# Side chains at the surface of a ricin-type domain

How does a small helical protein grip a surface where oily side chains lie among charges and bare backbone? This site on a RICIN domain-containing protein from an unclassified Streptomyces mixes leucines and valines with acidic, basic and glycine residues. A binder must cover the nonpolar parts without leaving polar groups short of partners.

Target: MRCPGTYRWLPEHFSGPCITAHGGVRKGAKIDQYRCVGQSNQKWYVEVVDLLEYQIHPAGDTHLCVDLPNYRKGTQPILWNCNGRRNQEFLIGCGGSMRHCQIKPQAGGQHEKCLSVKGGKTADNTPLILWRCNGARDKKFTFR

Starting binder, 64 residues: DEDEYWDITEQLQAVFRALRADGDDAFEEFKDLFRSLGDLDFDEFKRVARELRRRFLRRLRRRR

A model of the two together, with the target as the first chain:
Amino acid sequence: MRCPGTYRWLPEHFSGPCITAHGGVRKGAKIDQYRCVGQSNQKWYVEVVDLLEYQIHPAGDTHLCVDLPNYRKGTQPILWNCNGRRNQEFLIGCGGSMRHCQIKPQAGGQHEKCLSVKGGKTADNTPLILWRCNGARDKKFTFR
Amino acid sequence: DEDEYWDITEQLQAVFRALRADGDDAFEEFKDLFRSLGDLDFDEFKRVARELRRRFLRRLRRRR
């Protein structure tokens, strides 16, 4: 089994939710947590673009990429047109079989930050944000 | 552990960036191998990453 592949993107801090393009697959859609409903805005194509560097695409439109508008803590990623820039590239490190994955910005100087479910919350519509990496389960994901 | 994984990743990427600085097609040559790395468990990842780093270093020395 190898990347690239189409996956659900599952936070590990509790069972049941999926990482979701809020409101559907379109430019500007914010990335958040929502209960899994089987829709295309909760399916993700993970593409290897360099050694251990990845782009993450919604499966419904692979010309869009997960995009960090800036690198400040608290920033929520969005969907945007893939443009090959570093703010659309991530380091993904997993504990095997695409489990326990930490996701970091690829850009130099930003590797102490991880994608995180804000506040470790379990509610629908909780944003995914950049925050400091600390090994907590709200910063760990499974792709399957 | 996670810190060891990231240390290995950073070391491997540094050598590969040095290799790529002289040739744009190095990713294309290794891309299928790179696509397989995410599936490895940590013990397999360590072994493969160390061998790949040695291979990149030998190639880099020959290009000089």

All complexes here are modeled, and the binding outcomes drawn from them are predictions, not measurements. Every replacement is made in the binder, and each design is compared with the parent, the best design so far.

## Leucine in place of Glu10, methionine in place of Leu37

Glu10 grazes target His111, while Leu37 rests on target Leu52. What does this pair of replacements do?

Prediction: deleterious. Leu10 only brushes target Leu91 and His111, Met37 still meets Leu52, and binder Arg35 loses its backbone hydrogen bond to target Cys3. Neither replacement can be blamed separately.

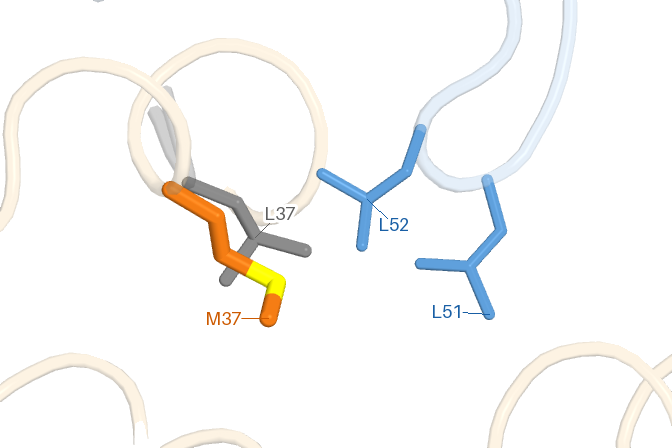
Methionine in place of Leu37 near target Leu51 and Leu52, with the old side chain gray, the new one orange and target residues blue. Each close-up shows one of several predicted models, with close polar atoms joined by dashes; a bond that most other predictions lack is treated as absent in the text.

## Asparagine in place of Phe27, alanine in place of Phe34

Phe27 covers target Val48, Val49 and Asp50, and Phe34 lies against target Leu51. How do smaller residues fare?

Prediction: strongly deleterious. No reliable binding arrangement emerges, plausibly because so much nonpolar surface disappears at once.

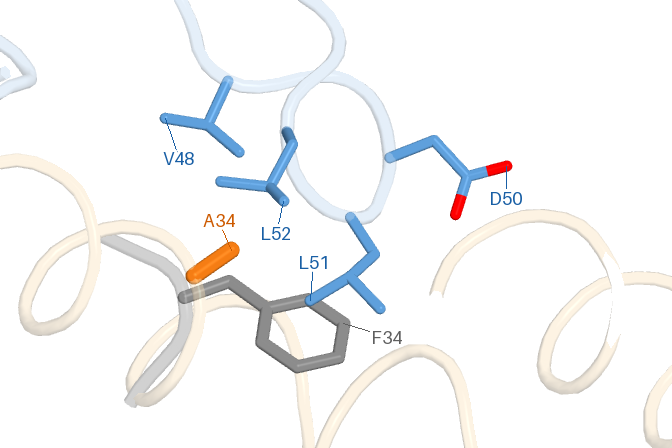
Alanine in place of Phe34, with target Val48, Asp50, Leu51 and Leu52.

## Tryptophan in place of Tyr5

Tyr5, in the first helix, lies over target Gly93. What happens with a larger ring?

Prediction: the replacement is deleterious. Trp5 still covers Gly93, but binder Trp6 loses its hydrogen bond to target Gln102, and binder Arg35 leaves target Cys3. The added bulk may nudge the binder.

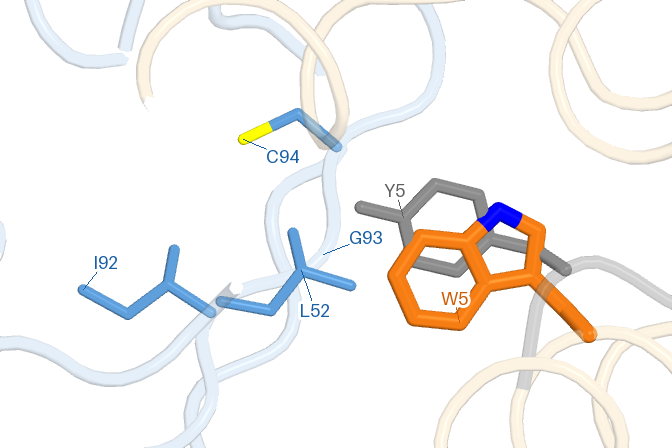
Tryptophan in place of Tyr5, with target Leu52, Ile92, Gly93 and Cys94.

## Tyrosine in place of Leu40

Leu40, in a loop, just reaches target Gly96. Does an aromatic residue suit this spot?

Prediction: a deleterious effect. Tyr40 merely skims target Gly95 and Gly96, while target Gln102 trades its hydrogen bond with binder Trp6 for one with binder Glu2. The ring apparently finds little to hold.

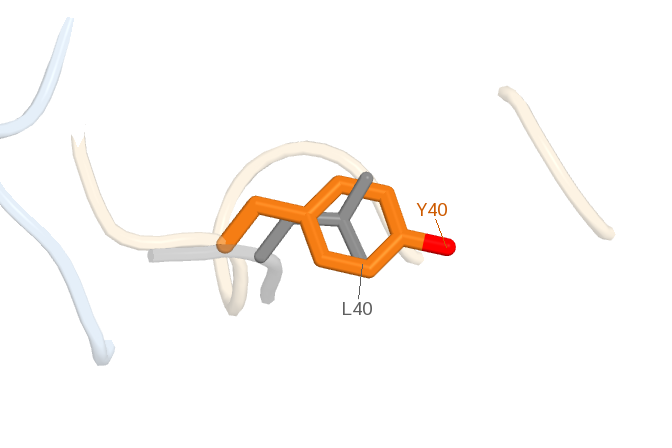
Tyrosine in place of Leu40, with no target residue near enough to draw.

## Leucine in place of Phe27

Can leucine do the work of Phe27 against target Val48, Val49 and Asp50?

Prediction: strongly deleterious, with no dependable placement of the binder. Nonpolar character alone seems insufficient, so the ring's size or flatness may matter.

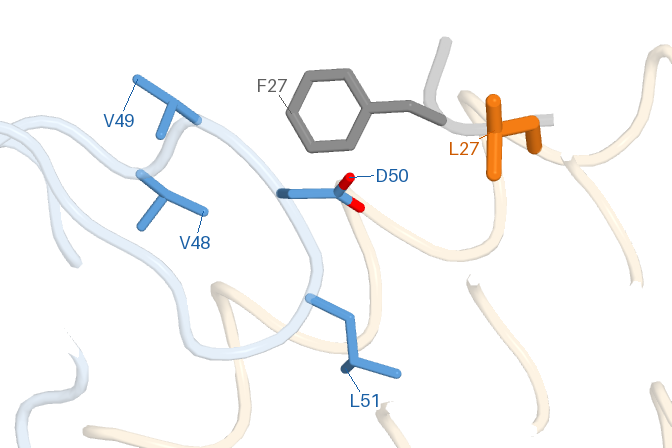
Leucine in place of Phe27, laid onto the parent's pose beside target Val48, Val49, Asp50 and Leu51.

## Tyrosine in place of Phe34

Phe34 presses on target Leu51. What difference does a hydroxyl make?

Prediction: a large, deleterious one, leaving the binder's position uncertain. The hydroxyl may crowd its neighbors or become buried without a hydrogen-bond partner.

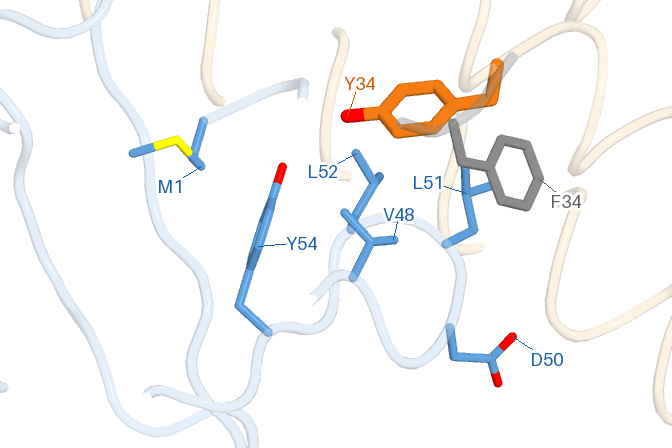
Tyrosine in place of Phe34, with target residues including Val48, Leu51, Leu52 and Tyr54.

## Leucine in place of Trp6, asparagine in place of Gln13

Trp6 spans target Leu91, Gly93 and Lys104 and hydrogen-bonds to Gln102. Gln13 touches target Leu51 and hydrogen-bonds to its backbone. What follows when both shrink?

Prediction: the pair is strongly deleterious and yields no convincing complex. Leucine lacks the indole's breadth and hydrogen-bond donor, and asparagine has less reach, so either could be responsible.

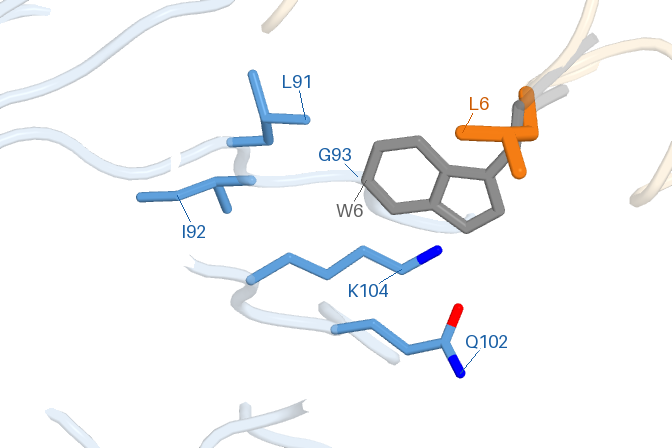
Leucine in place of Trp6, laid onto the parent's pose near target Leu91, Gly93, Gln102 and Lys104.

## Tryptophan in place of Phe16

Phe16, in the first helix, leans on target Leu51. How does an indole compare?

Prediction: beneficial. Trp16 keeps that contact and adds a hydrogen bond to target Asp50. A nonpolar ring bearing an NH probably suits a spot where leucine adjoins a carboxylate. This design becomes the parent.

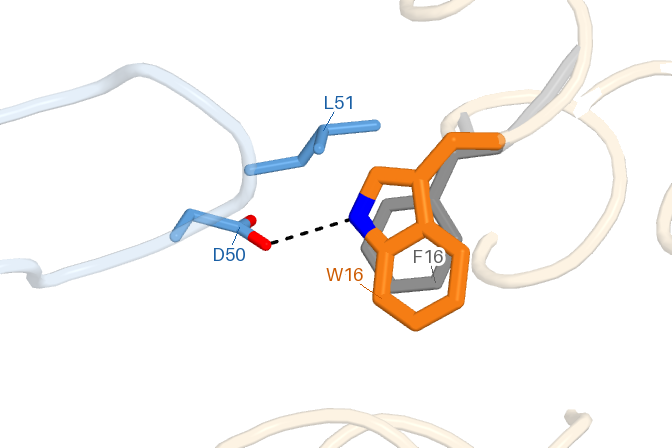
Tryptophan in place of Phe16, with target Asp50 and Leu51.

## Lysine in place of Leu12, aspartate in place of Gln13

Both original residues touch target Leu51, and Gln13 also bonds to its backbone. What do charges do here?

Prediction: they are strongly deleterious, and no trustworthy pose results. Burying charge against leucine is a likely cost, and aspartate cannot donate hydrogen bonds as glutamine does.

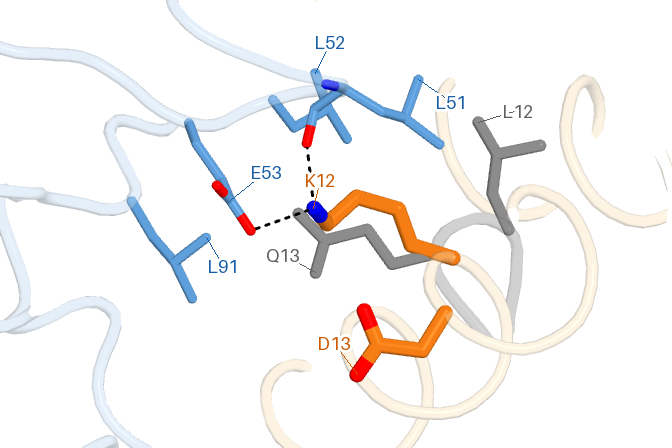
Lysine in place of Leu12 and aspartate in place of Gln13, with target Leu51, Leu52, Glu53 and Leu91.

## Serine in place of Glu2

Glu2 forms a salt bridge with target Lys140. How much does its charge matter?

Prediction: the change is neutral. Ser2 hydrogen-bonds to target Gln102 instead, suggesting that the bridge is minor or readily compensated. The parent stays.

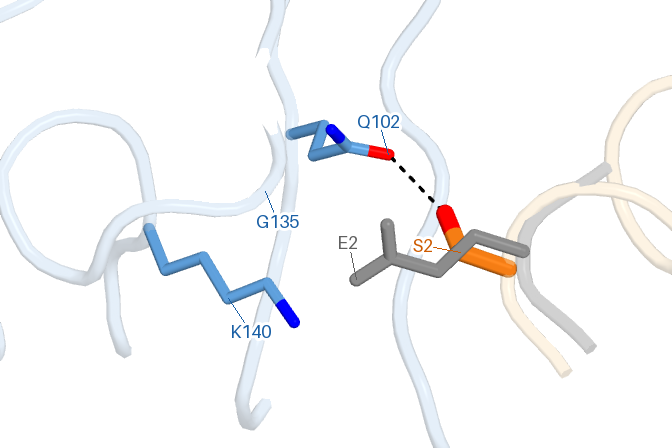
Serine in place of Glu2, with target Gln102, Gly135 and Lys140.

## Isoleucine in place of Asp39

Asp39, at the end of the second helix, touches target Met1 and hydrogen-bonds to its backbone. What about a nonpolar side chain?

Prediction: strongly deleterious. Ile39 reaches target Cys94 and Met98, but binder Leu37 leaves target Leu52 and binder Arg35 leaves target Cys3. The new contacts seem to come at the expense of the helix's seating.

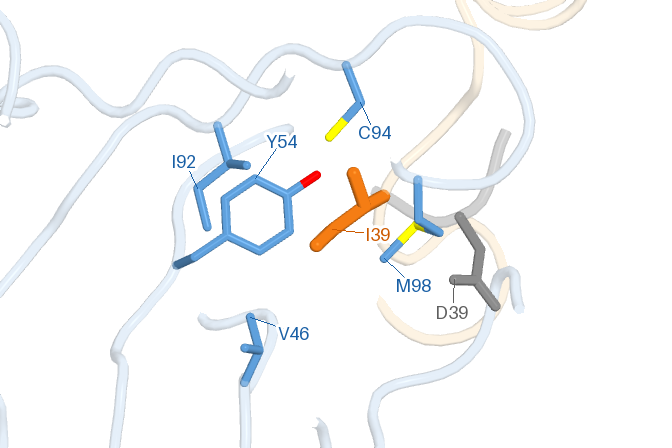
Isoleucine in place of Asp39, with the old binder laid onto the new pose near target Tyr54, Ile92, Cys94 and Met98.

## Glutamate in place of Asp32

Asp32, in the second helix, pairs with target Arg2. Is a longer acid equivalent?

Prediction: the effect is strongly deleterious, with the binding geometry unresolved. Since the charge is preserved, the contacts do not explain so large a loss.

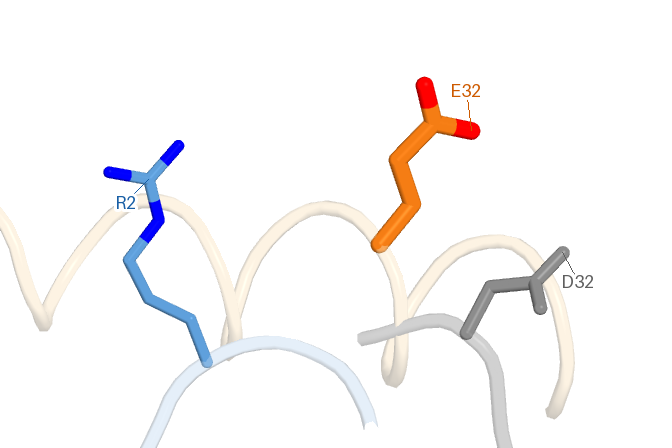
Glutamate in place of Asp32, with target Arg2.

## Valine in place of Phe27, glycine in place of Asp39

In this parent, Phe27 touches target Val49, and Asp39 engages target Met1. Can both be trimmed?

Prediction: strongly deleterious, without a credible docked arrangement. That fits the earlier losses on removing the Phe27 ring, although glycine may also loosen the helix.

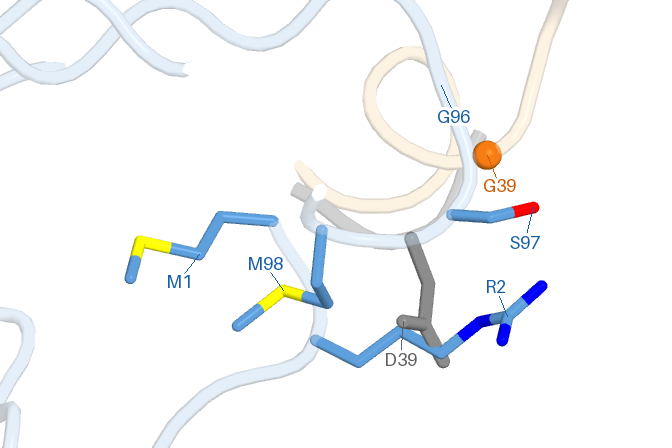
Glycine in place of Asp39, with target Met1, Arg2, Gly96, Ser97 and Met98.

## Aspartate in place of Glu2, alanine in place of Thr9

Glu2 pairs with target Lys140, and Thr9 sits against target Leu52. What comes of shortening both?

Prediction: the combination is beneficial. Asp2 keeps the bridge and touches target Gln102, while Ala9 hardly meets Leu52. Binder Trp6 gains contact with target Ile92, and binder Gln13 with Leu52. The first helix may settle more snugly, though neither replacement is isolated. Both carry forward.

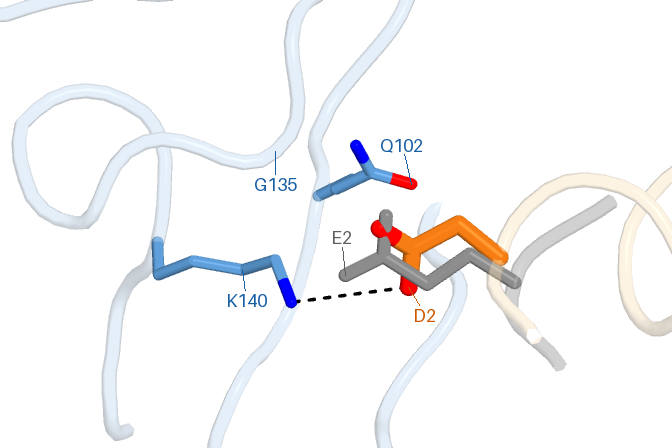
Aspartate in place of Glu2, with target Gln102, Gly135 and Lys140.

## Isoleucine in place of Gly38, glutamate in place of Arg55

Gly38 makes a backbone hydrogen bond with target Met98. Arg55, in the third helix, has no lasting target contact. How does this pair perform?

Prediction: beneficial. Ile38 nestles against target Tyr54, Ile92, Cys94 and Met98, while Glu55 has no steady partner on the target. Binder Glu10 gains a hydrogen bond to target His111, although the bridge from binder Asp2 to target Lys140 and the bond from binder Trp6 to target Gln102 disappear. Filling the nonpolar patch is a plausible explanation, but Glu55 may contribute. Both enter the parent.

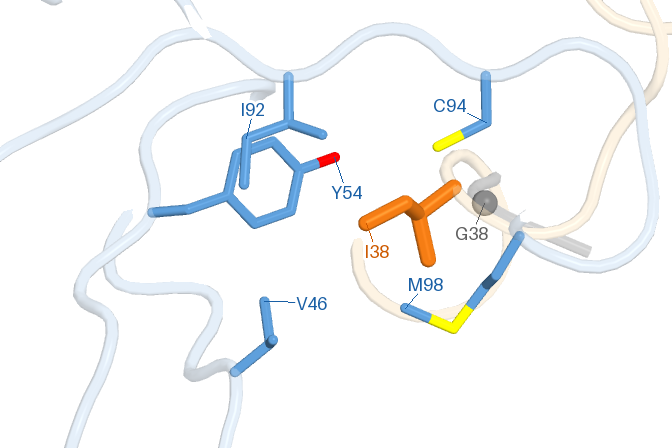
Isoleucine in place of Gly38, with target Val46, Tyr54, Ile92, Cys94 and Met98.

## Isoleucine in place of Leu37

Leu37 rests on target Leu52. Does the position of the branch matter?

Prediction: neutral. Ile37 lightly touches target Leu51, Leu52 and Tyr54, and binder Phe56 now meets Leu51, perhaps compensating for the looser fit. Leucine stays.

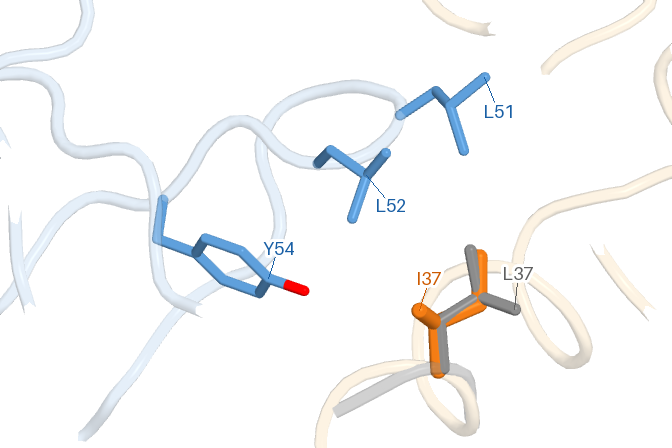
Isoleucine in place of Leu37, with target Leu51, Leu52 and Tyr54.

## Arginine in place of Ile38, glycine in place of Asp39

Ile38 covers the target patch around Ile92, and the backbone of Asp39 now bonds to that of target Ser97. What results from changing both?

Prediction: a strongly deleterious outcome. The binder shifts, with Arg38 meeting target Val48 and Leu51 and bonding to the latter's backbone, while Gly39 grazes target Met1 and Arg2. Binder Leu12 loses its contact with Leu51, and binder Gln13 its bond there. The nonpolar patch probably disfavors a charge, though glycine could share the blame.

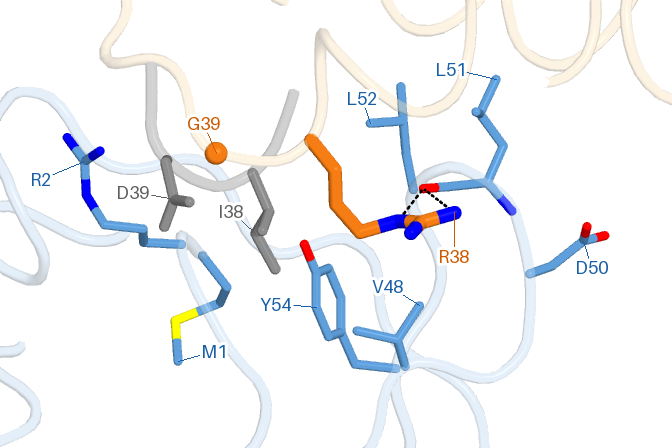
Arginine in place of Ile38 and glycine in place of Asp39, with the old binder laid onto the new pose near target Met1, Arg2, Val48 and Leu51.

## Alanine in place of Tyr5

Tyr5 still lies over target Gly93. What is its ring worth?

Prediction: removing it is neutral. Ala5 makes no persistent target contact, and binder Leu40 loses a backbone bond to target Gly96. The ring seems to add little, even though enlarging it was deleterious in an earlier parent. The parent is unchanged.

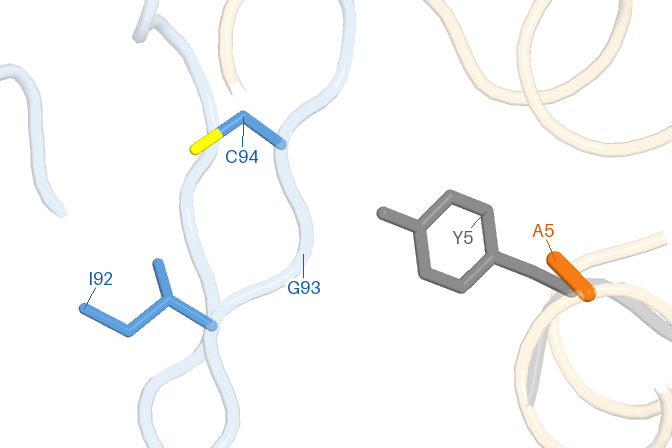
Alanine in place of Tyr5, with target Ile92, Gly93 and Cys94.

## The resulting binder

The best design carries Asp2, Ala9, Trp16, Ile38 and Glu55. It is predicted to be a large improvement on the start, with a confidently modeled interface.

Final sequence: DDDEYWDIAEQLQAVWRALRADGDDAFEEFKDLFRSLIDLDFDEFKRVARELRREFLRRLRRRR

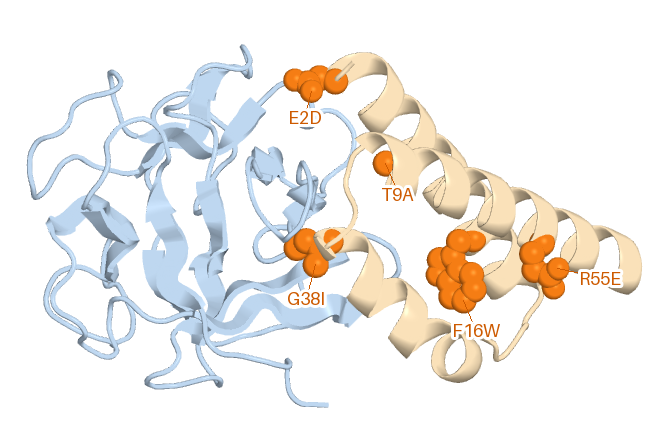
The whole final complex, with the target pale blue, the binder pale orange and side chains that differ from the start as orange spheres.

## What does this target want?

The predictions favor nonpolar cover for target Leu51 and Leu52, supplied by binder Leu12, Trp16, Phe34, Leu37 and Phe45. Trp16 also satisfies target Asp50, and Gln13 bonds to the backbone of these leucines. Binder Arg17 and Arg20 pair with target Glu53 and Asp50, though neither arginine is varied here.

Around target Ile92, the favored design offers the broad ring of Trp6 and the branched hydrocarbon of Ile38. Alanine at binder position 9 and isoleucine at 38 are each supported only as part of a pair. Positions 2, 5 and 37 tolerate serine, alanine and isoleucine, respectively.

The predictions also favor keeping binder Phe27, Asp32 and Asp39, even though their side chains show no steady target contact in the final model. They argue against a hydroxyl on Phe34, larger rings at binder positions 5 and 40, and combinations that shrink Trp6 and Gln13 or put charge against the target's nonpolar patches.